Interviewer: What surface does the binder cover on this target, a SET domain-containing protein from Hyphomicrobiales?

Designer: It covers a stretch near the target's C-terminus, rich in hydrophobic side chains, and a neighboring patch of aromatic and charged residues. All structures here are modeled, so every effect on binding is a prediction, not a measurement.

Interviewer: The target sequence is: MMRPEAQWPPVVNSMKNIPMVSTGEHMMVSKIFDRSNVVYVRNVPGKGRGVFANVPFKVGDLIESAPTWGFDKVAGSLVDKTGLFEYYFVRQGRKHEKAPATGYVVFGFISIVNHSLKPNARIVWADEESGAWASIVAIRDISADEEITHRYTNISAYPLHINFVE

The starting minibinder is: QHITIPGLTEGANLAIRRYVKRALAGWEASPEEVLELQPDLSPEDRRQLADFIRKYGPEVARRAEEARQ

Backbone model:
Amino acid sequence: MMRPEAQWPPVVNSMKNIPMVSTGEHMMVSKIFDRSNVVYVRNVPGKGRGVFANVPFKVGDLIESAPTWGFDKVAGSLVDKTGLFEYYFVRQGRKHEKAPATGYVVFGFISIVNHSLKPNARIVWADEESGAWASIVAIRDISADEEITHRYTNISAYPLHINFVE
Amino acid sequence: QHITIPGLTEGANLAIRRYVKRALAGWEASPEEVLELQPDLSPEDRRQLADFIRKYGPEVARRAEEARQ
Repeated sequence: MMRPEAQWPPVVNSMKNIPMVSTGEHMMVSKIFDRSNVVYVRNVPGKGRGVFANVPFKVGDLIESAPTWGFDKVAGSLVDKTGLFEYYFVRQGRKHEKAPATGYVVFGFISIVNHSLKPNARIVWADEESGAWASIVAIRDISADEEITHRYTNISAYPLHINFVE
Repeated sequence: QHITIPGLTEGANLAIRRYVKRALAGWEASPEEVLELQPDLSPEDRRQLADFIRKYGPEVARRAEEARQ
């Protein structure tokens, strides 16, 4: 994660607590502080796993930022035949890109965050030189031990007037 | 927690979620290709998926294209 979105606070990323230089490229390292200690995972009987706040969050707080792996349609056709289907993300608003990725595996707790019609968080994407990063940002105040939820992308393509339950 | 359409089986709902997610990703497949990608559907699940595609396929495609904008 290099440049955060303007609507969420800067993450104290790397600086340089870089230890002794051991290679010719040691001065090129950027560090990002991981806030994974601020959430936890638990199994909810009858509902599977969920991600929960371990500390309070205020509107606009960054909860987690995680690297991703983007894959094309060929890889996607294979991924879709596995359980990984349930965990990868599709990004919206990318028609202007040449050959955009079909989907993204997010390497973080974000991939376990459940959906809600009244979410308290949202997913924000950033494109960095090393690849896409996904962040989850509070859109309401969140108390400690409250479940963190977001709105799944899939709902955007369901027919407008179809009744469904989440 | 999953998007679920009342009155449809669990298997059909899973198949529909896969169909919709692929449409969002820009994967253009005929109804026949969608059904072939899910060969283990029960006859009822397959019928419900096929009916959904027939009834809502054009709208799903349109909304998926709009979401990609």

Each step makes one binder mutation in the incumbent, the best design so far. What comes of R68→K?

Designer: R68, at the end of helix 3, makes backbone hydrogen bonds with target G93 and R94. The mutation is predicted to be neutral, so the incumbent stays. Lysine keeps those bonds and adds one to target K95. Backbone pairing plausibly tolerates such a similar side chain.

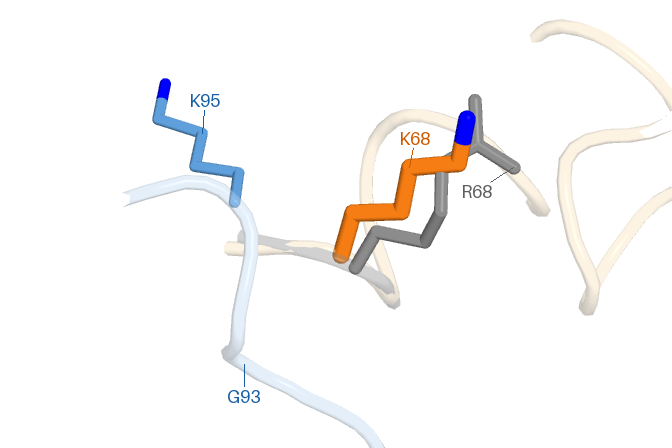
R68→K near target G93 and K95, with the old side chain gray, the new one orange and target residues blue. Only one of the repeated predictions is pictured each time, with dashes for its possible hydrogen bonds; a bond that most other predictions lack is treated as absent in the text.

Interviewer: And K21→N, in helix 1?

Designer: K21 hydrogen bonds to the backbone of target F85 and Y88, and packs against both, plus V90 and N154. Predicted affinity is lower. The model cannot place this variant confidently, but asparagine may be too short to reach those backbone groups.

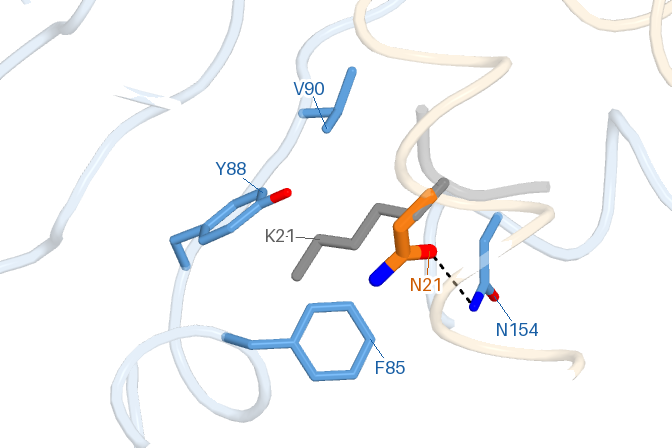
K21→N with target F85, Y88, V90 and N154.

Interviewer: What about H2→Y, in the N-terminal loop?

Designer: H2 only grazes target E86, V165 and E166. The calculation favors the mutation, and this becomes the incumbent. Y2 hydrogen bonds to target E86, while binder I3 gains packing on target L117 and Y152. Tyrosine's longer reach may help seat the loop.

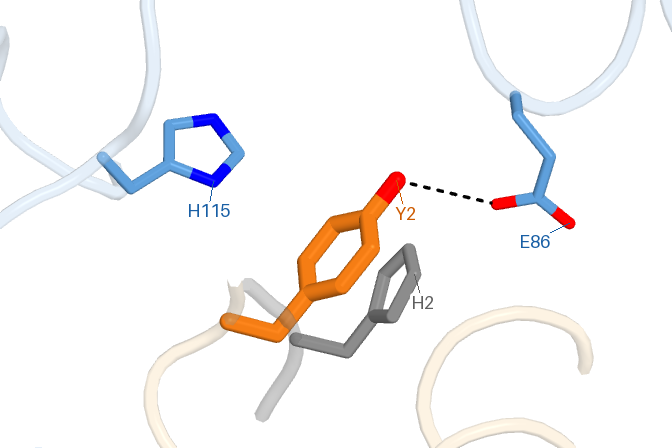
H2→Y with target E86 and H115.

Interviewer: With Y2 in place, how does K21→M fare?

Designer: K21 still bonds to the backbone of target F85 and Y88 and packs on them and V90. Predicted binding is reduced. Methionine lies against target Y88, V90 and N154 but loses the hydrogen bonds. Together with asparagine, this suggests the position needs both length and a donor at the tip.

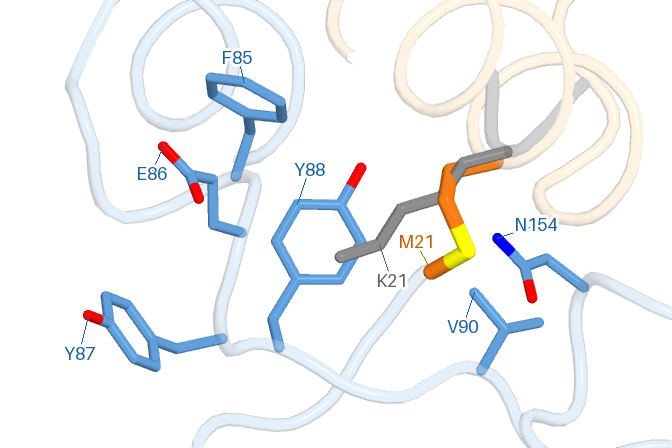
K21→M with target F85, Y88, V90 and N154.

Interviewer: What does R17→A do?

Designer: R17, in helix 1, rests against target Y152. The variant is less likely to bind, by the model. A17 makes a backbone hydrogen bond to target N154, but the Y152 contact goes, as does the bond from binder Y2 to target E86. Alanine probably leaves too little side chain to support this region.

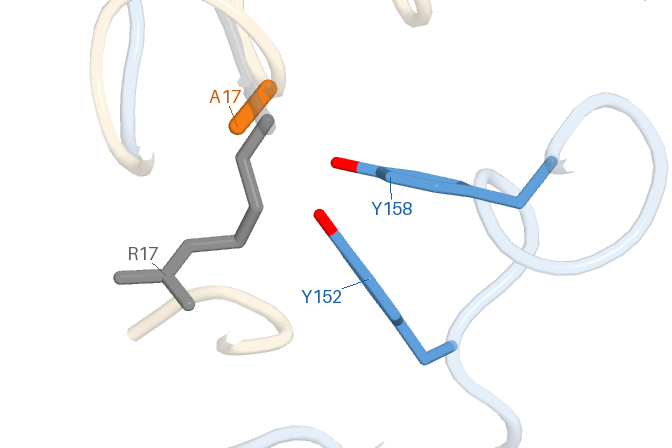
R17→A with target Y152 and Y158.

Interviewer: Over in helix 3, what about R63→I?

Designer: R63 hydrogen bonds to the backbone of target S156 and Y158 and packs on A157 and L160. Isoleucine is disfavored by the calculation, and no reliable arrangement emerges. A short, branched hydrocarbon cannot donate to backbone carbonyls, which may explain the loss.

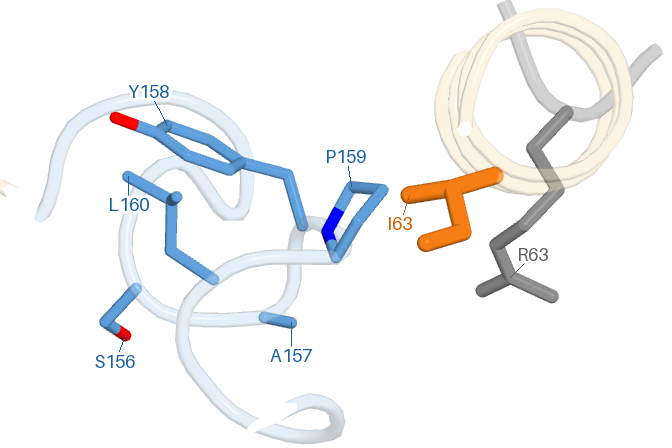
R63→I with target S156 through L160.

Interviewer: How about L24→N?

Designer: L24, in helix 1, sits against target N154 and A157. The mutation is predicted to be deleterious. The modeled complex is too uncertain to read, but burying an amide in place of leucine would cost hydration and give less hydrophobic packing.

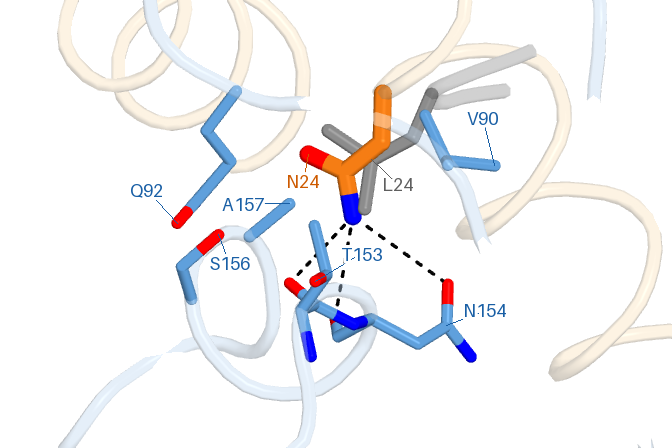
L24→N with target V90, N154 and A157.

Interviewer: And next door, A25→Y?

Designer: A25 just brushes target V90 and T102. Predicted binding is essentially unchanged, so alanine stays. Tyrosine hydrogen bonds to target D80 and Y88 and packs on Y88, V90 and T102. There appears to be room for a ring, but losses elsewhere, including the bond from binder Y2 to target E86, may offset the gain.

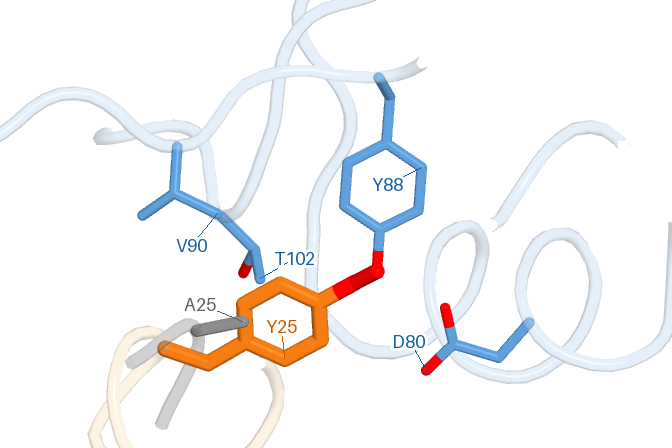
A25→Y with target D80, Y88, V90 and T102.

Interviewer: What happens with L24→E?

Designer: It replaces the same leucine that meets target N154 and A157. Predicted affinity is far lower, and the binder has no trustworthy placement. Burying a charge usually costs more than burying an amide, which would fit glutamate faring worse than asparagine.

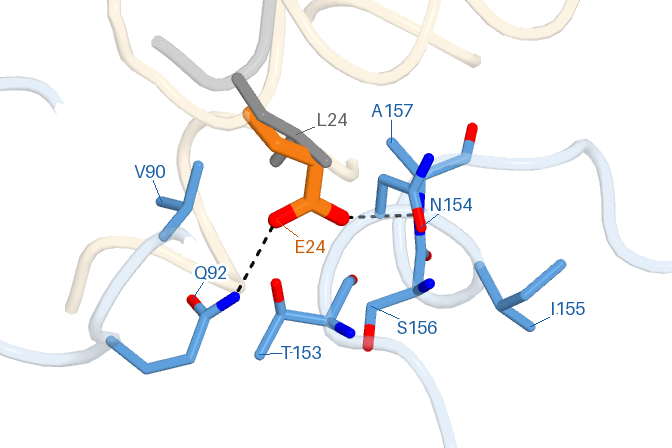
L24→E with target V90, T153, N154 and A157.

Interviewer: Then I16→M?

Designer: I16, in helix 1, leans on target Y158. The calculation disfavors the swap. Methionine still touches Y158, but binder I5 loses that ring and binder I3 loses target L117 and Y152. The stiffer, branched isoleucine may hold this hydrophobic cluster together better.

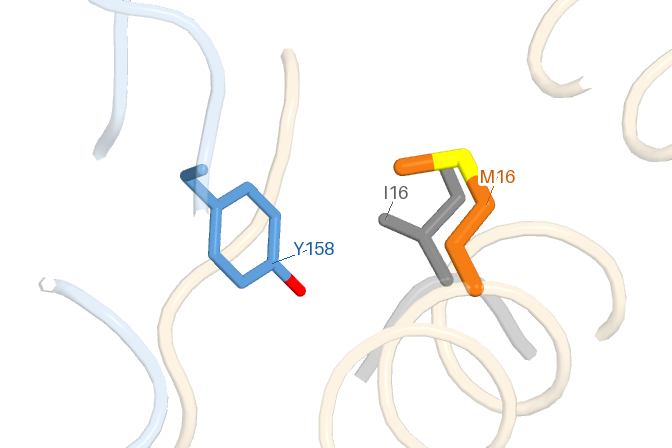
I16→M with target Y158.

Interviewer: What is the prediction for E59→K?

Designer: E59, in helix 3, packs against target P159. By the model, the variant is much less likely to bind, and its position on the target is unresolved. In the starting design, glutamate also hydrogen bonds to the backbone of target L160. Lysine cannot accept such a bond and might repel binder R63, though both explanations are conjecture.

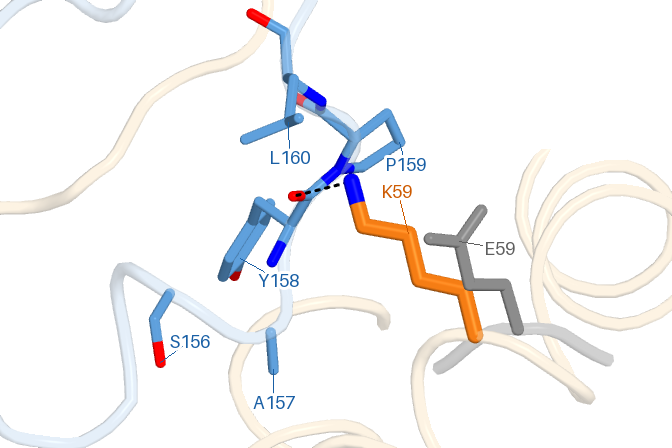
E59→K with target Y158, P159 and L160.

Interviewer: And R68→L?

Designer: In the incumbent, R68 pairs through its backbone with target R94 and K95. Predicted binding is reduced. Leucine keeps both bonds, so the local contacts don't explain the result. Since lysine is tolerated, this position may prefer a polar or positive side chain.

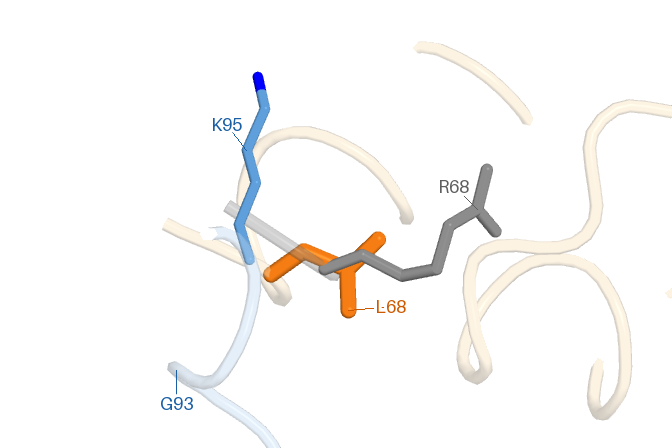
R68→L with target G93 and K95.

Interviewer: How does R63→Q turn out?

Designer: This is again the arginine that bonds to the backbone of target S156 and Y158 and lies over A157 and L160. Glutamine is predicted to be deleterious, with no dependable model of the complex. It can donate hydrogen bonds, unlike isoleucine, so arginine's reach or charge probably matters too.

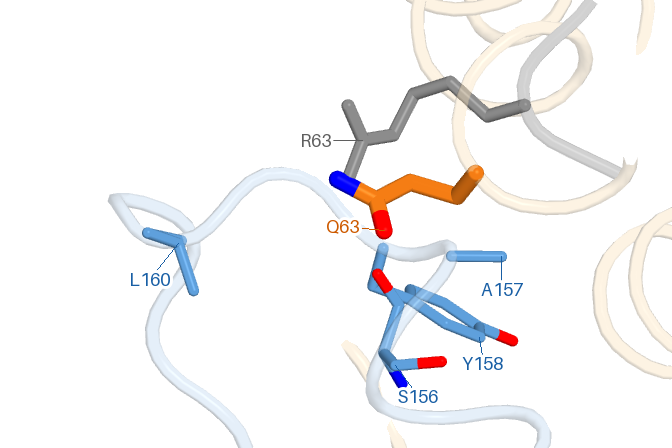
R63→Q with target S156, A157, Y158 and L160.

Interviewer: What about R18→L?

Designer: R18, in helix 1, packs on target F85. Predicted affinity is much higher, making this the new incumbent. Leucine contacts both F85 and D80 on the target, and likely covers the aromatic ring without the cost of partly burying a charge. Elsewhere, binder Q1 gains contact with target H115, while binder Y2 loses its hydrogen bond to target E86.

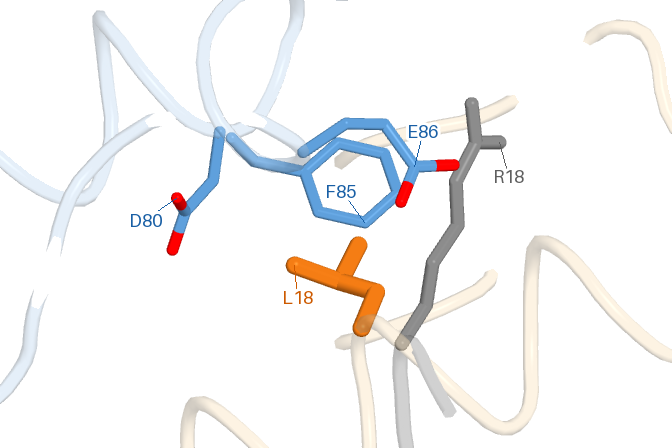
R18→L with target D80, F85 and E86.

Interviewer: With Y2 and L18 carried forward, what does Q1→R do?

Designer: Q1 packs on target K47, N114 and H115, and makes hydrogen bonds involving backbone atoms with K47, H115 and Y152. The predicted effect is neutral, so glutamine stays. Arginine keeps the Y152 bond and turns to target Y87 for packing and a hydrogen bond. The terminus seems to trade one set of partners for a comparable one.

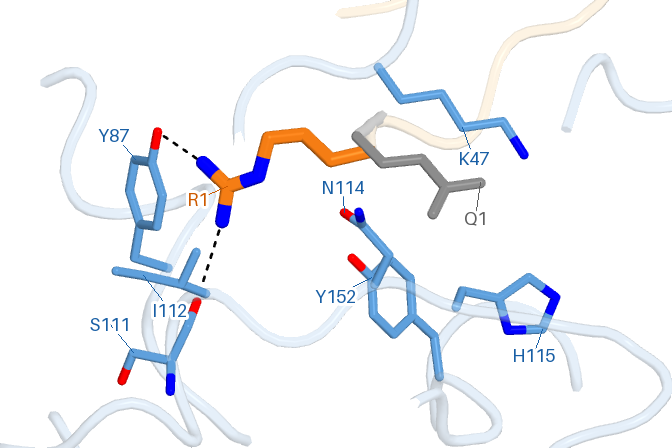
Q1→R with target K47, Y87, N114, H115 and Y152.

Interviewer: And L24→F?

Designer: L24 still lies on target N154 and A157. The calculation neither favors nor disfavors the mutation, and leucine is retained. Phenylalanine keeps those partners, reaches target V90, Q92 and T153, and makes a backbone bond to Q92, but binder I5 and I16 lose target Y158. Given asparagine and glutamate, hydrophobicity seems to matter more here than extra size.

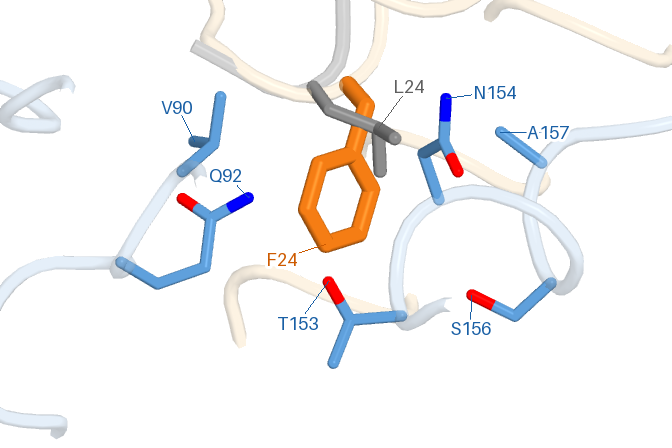
L24→F with target V90, Q92, T153, N154 and A157.

Interviewer: What comes of L14→A?

Designer: L14, in helix 1, packs against target F85. Predicted binding is reduced. Alanine hardly reaches target F85 or E86, probably leaving bare part of the ring that leucine covers.

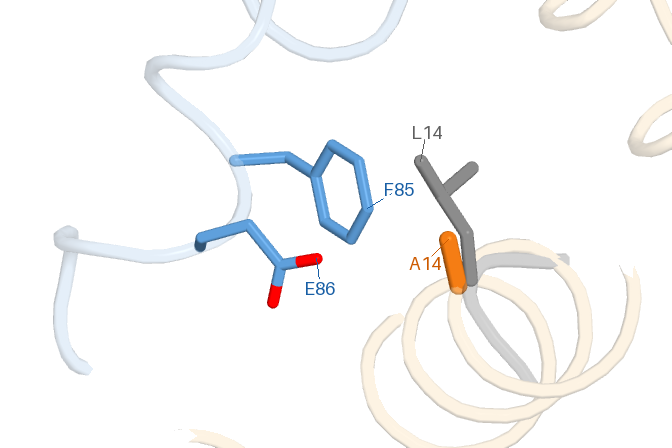
L14→A with target F85 and E86.

Interviewer: Which design comes out best overall?

Designer: The one carrying H2→Y and R18→L. Its predicted binding is greatly improved over the start, and its interface is modeled with confidence.

Its sequence is: QYITIPGLTEGANLAIRLYVKRALAGWEASPEEVLELQPDLSPEDRRQLADFIRKYGPEVARRAEEARQ

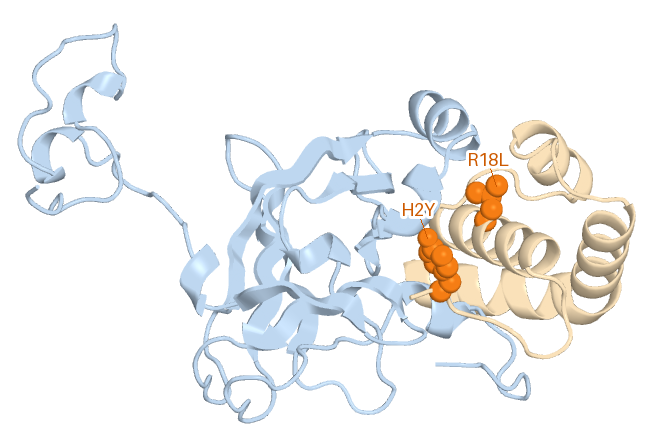
The final complex, with the target pale blue, the binder pale orange and the side chains that differ from the start as orange spheres.

Interviewer: So what does this target want from a binder?

Designer: The predictions favor hydrophobic cover for target F85, supplied by leucines at binder positions 14 and 18. They favor isoleucine at binder 16 against target Y158, and leucine or phenylalanine at binder 24 against target N154 and A157.

Among the binder's charged residues, they favor K21 reaching the backbone of target F85 and Y88, E59 and R63 beside the target's A157 to L160 stretch, and arginine over alanine at 17. Tyrosine is preferred to histidine at binder 2, near target E86, although its hydrogen bond does not persist. Binder positions 1 and 25 tolerate larger residues with no predicted gain, and 68 takes arginine or lysine.

On the binder, the calculation argues against polar or charged residues at 24, a charge reversal at 59, shorter or uncharged replacements at 21 and 63, alanine at 14, methionine at 16 and leucine at 68.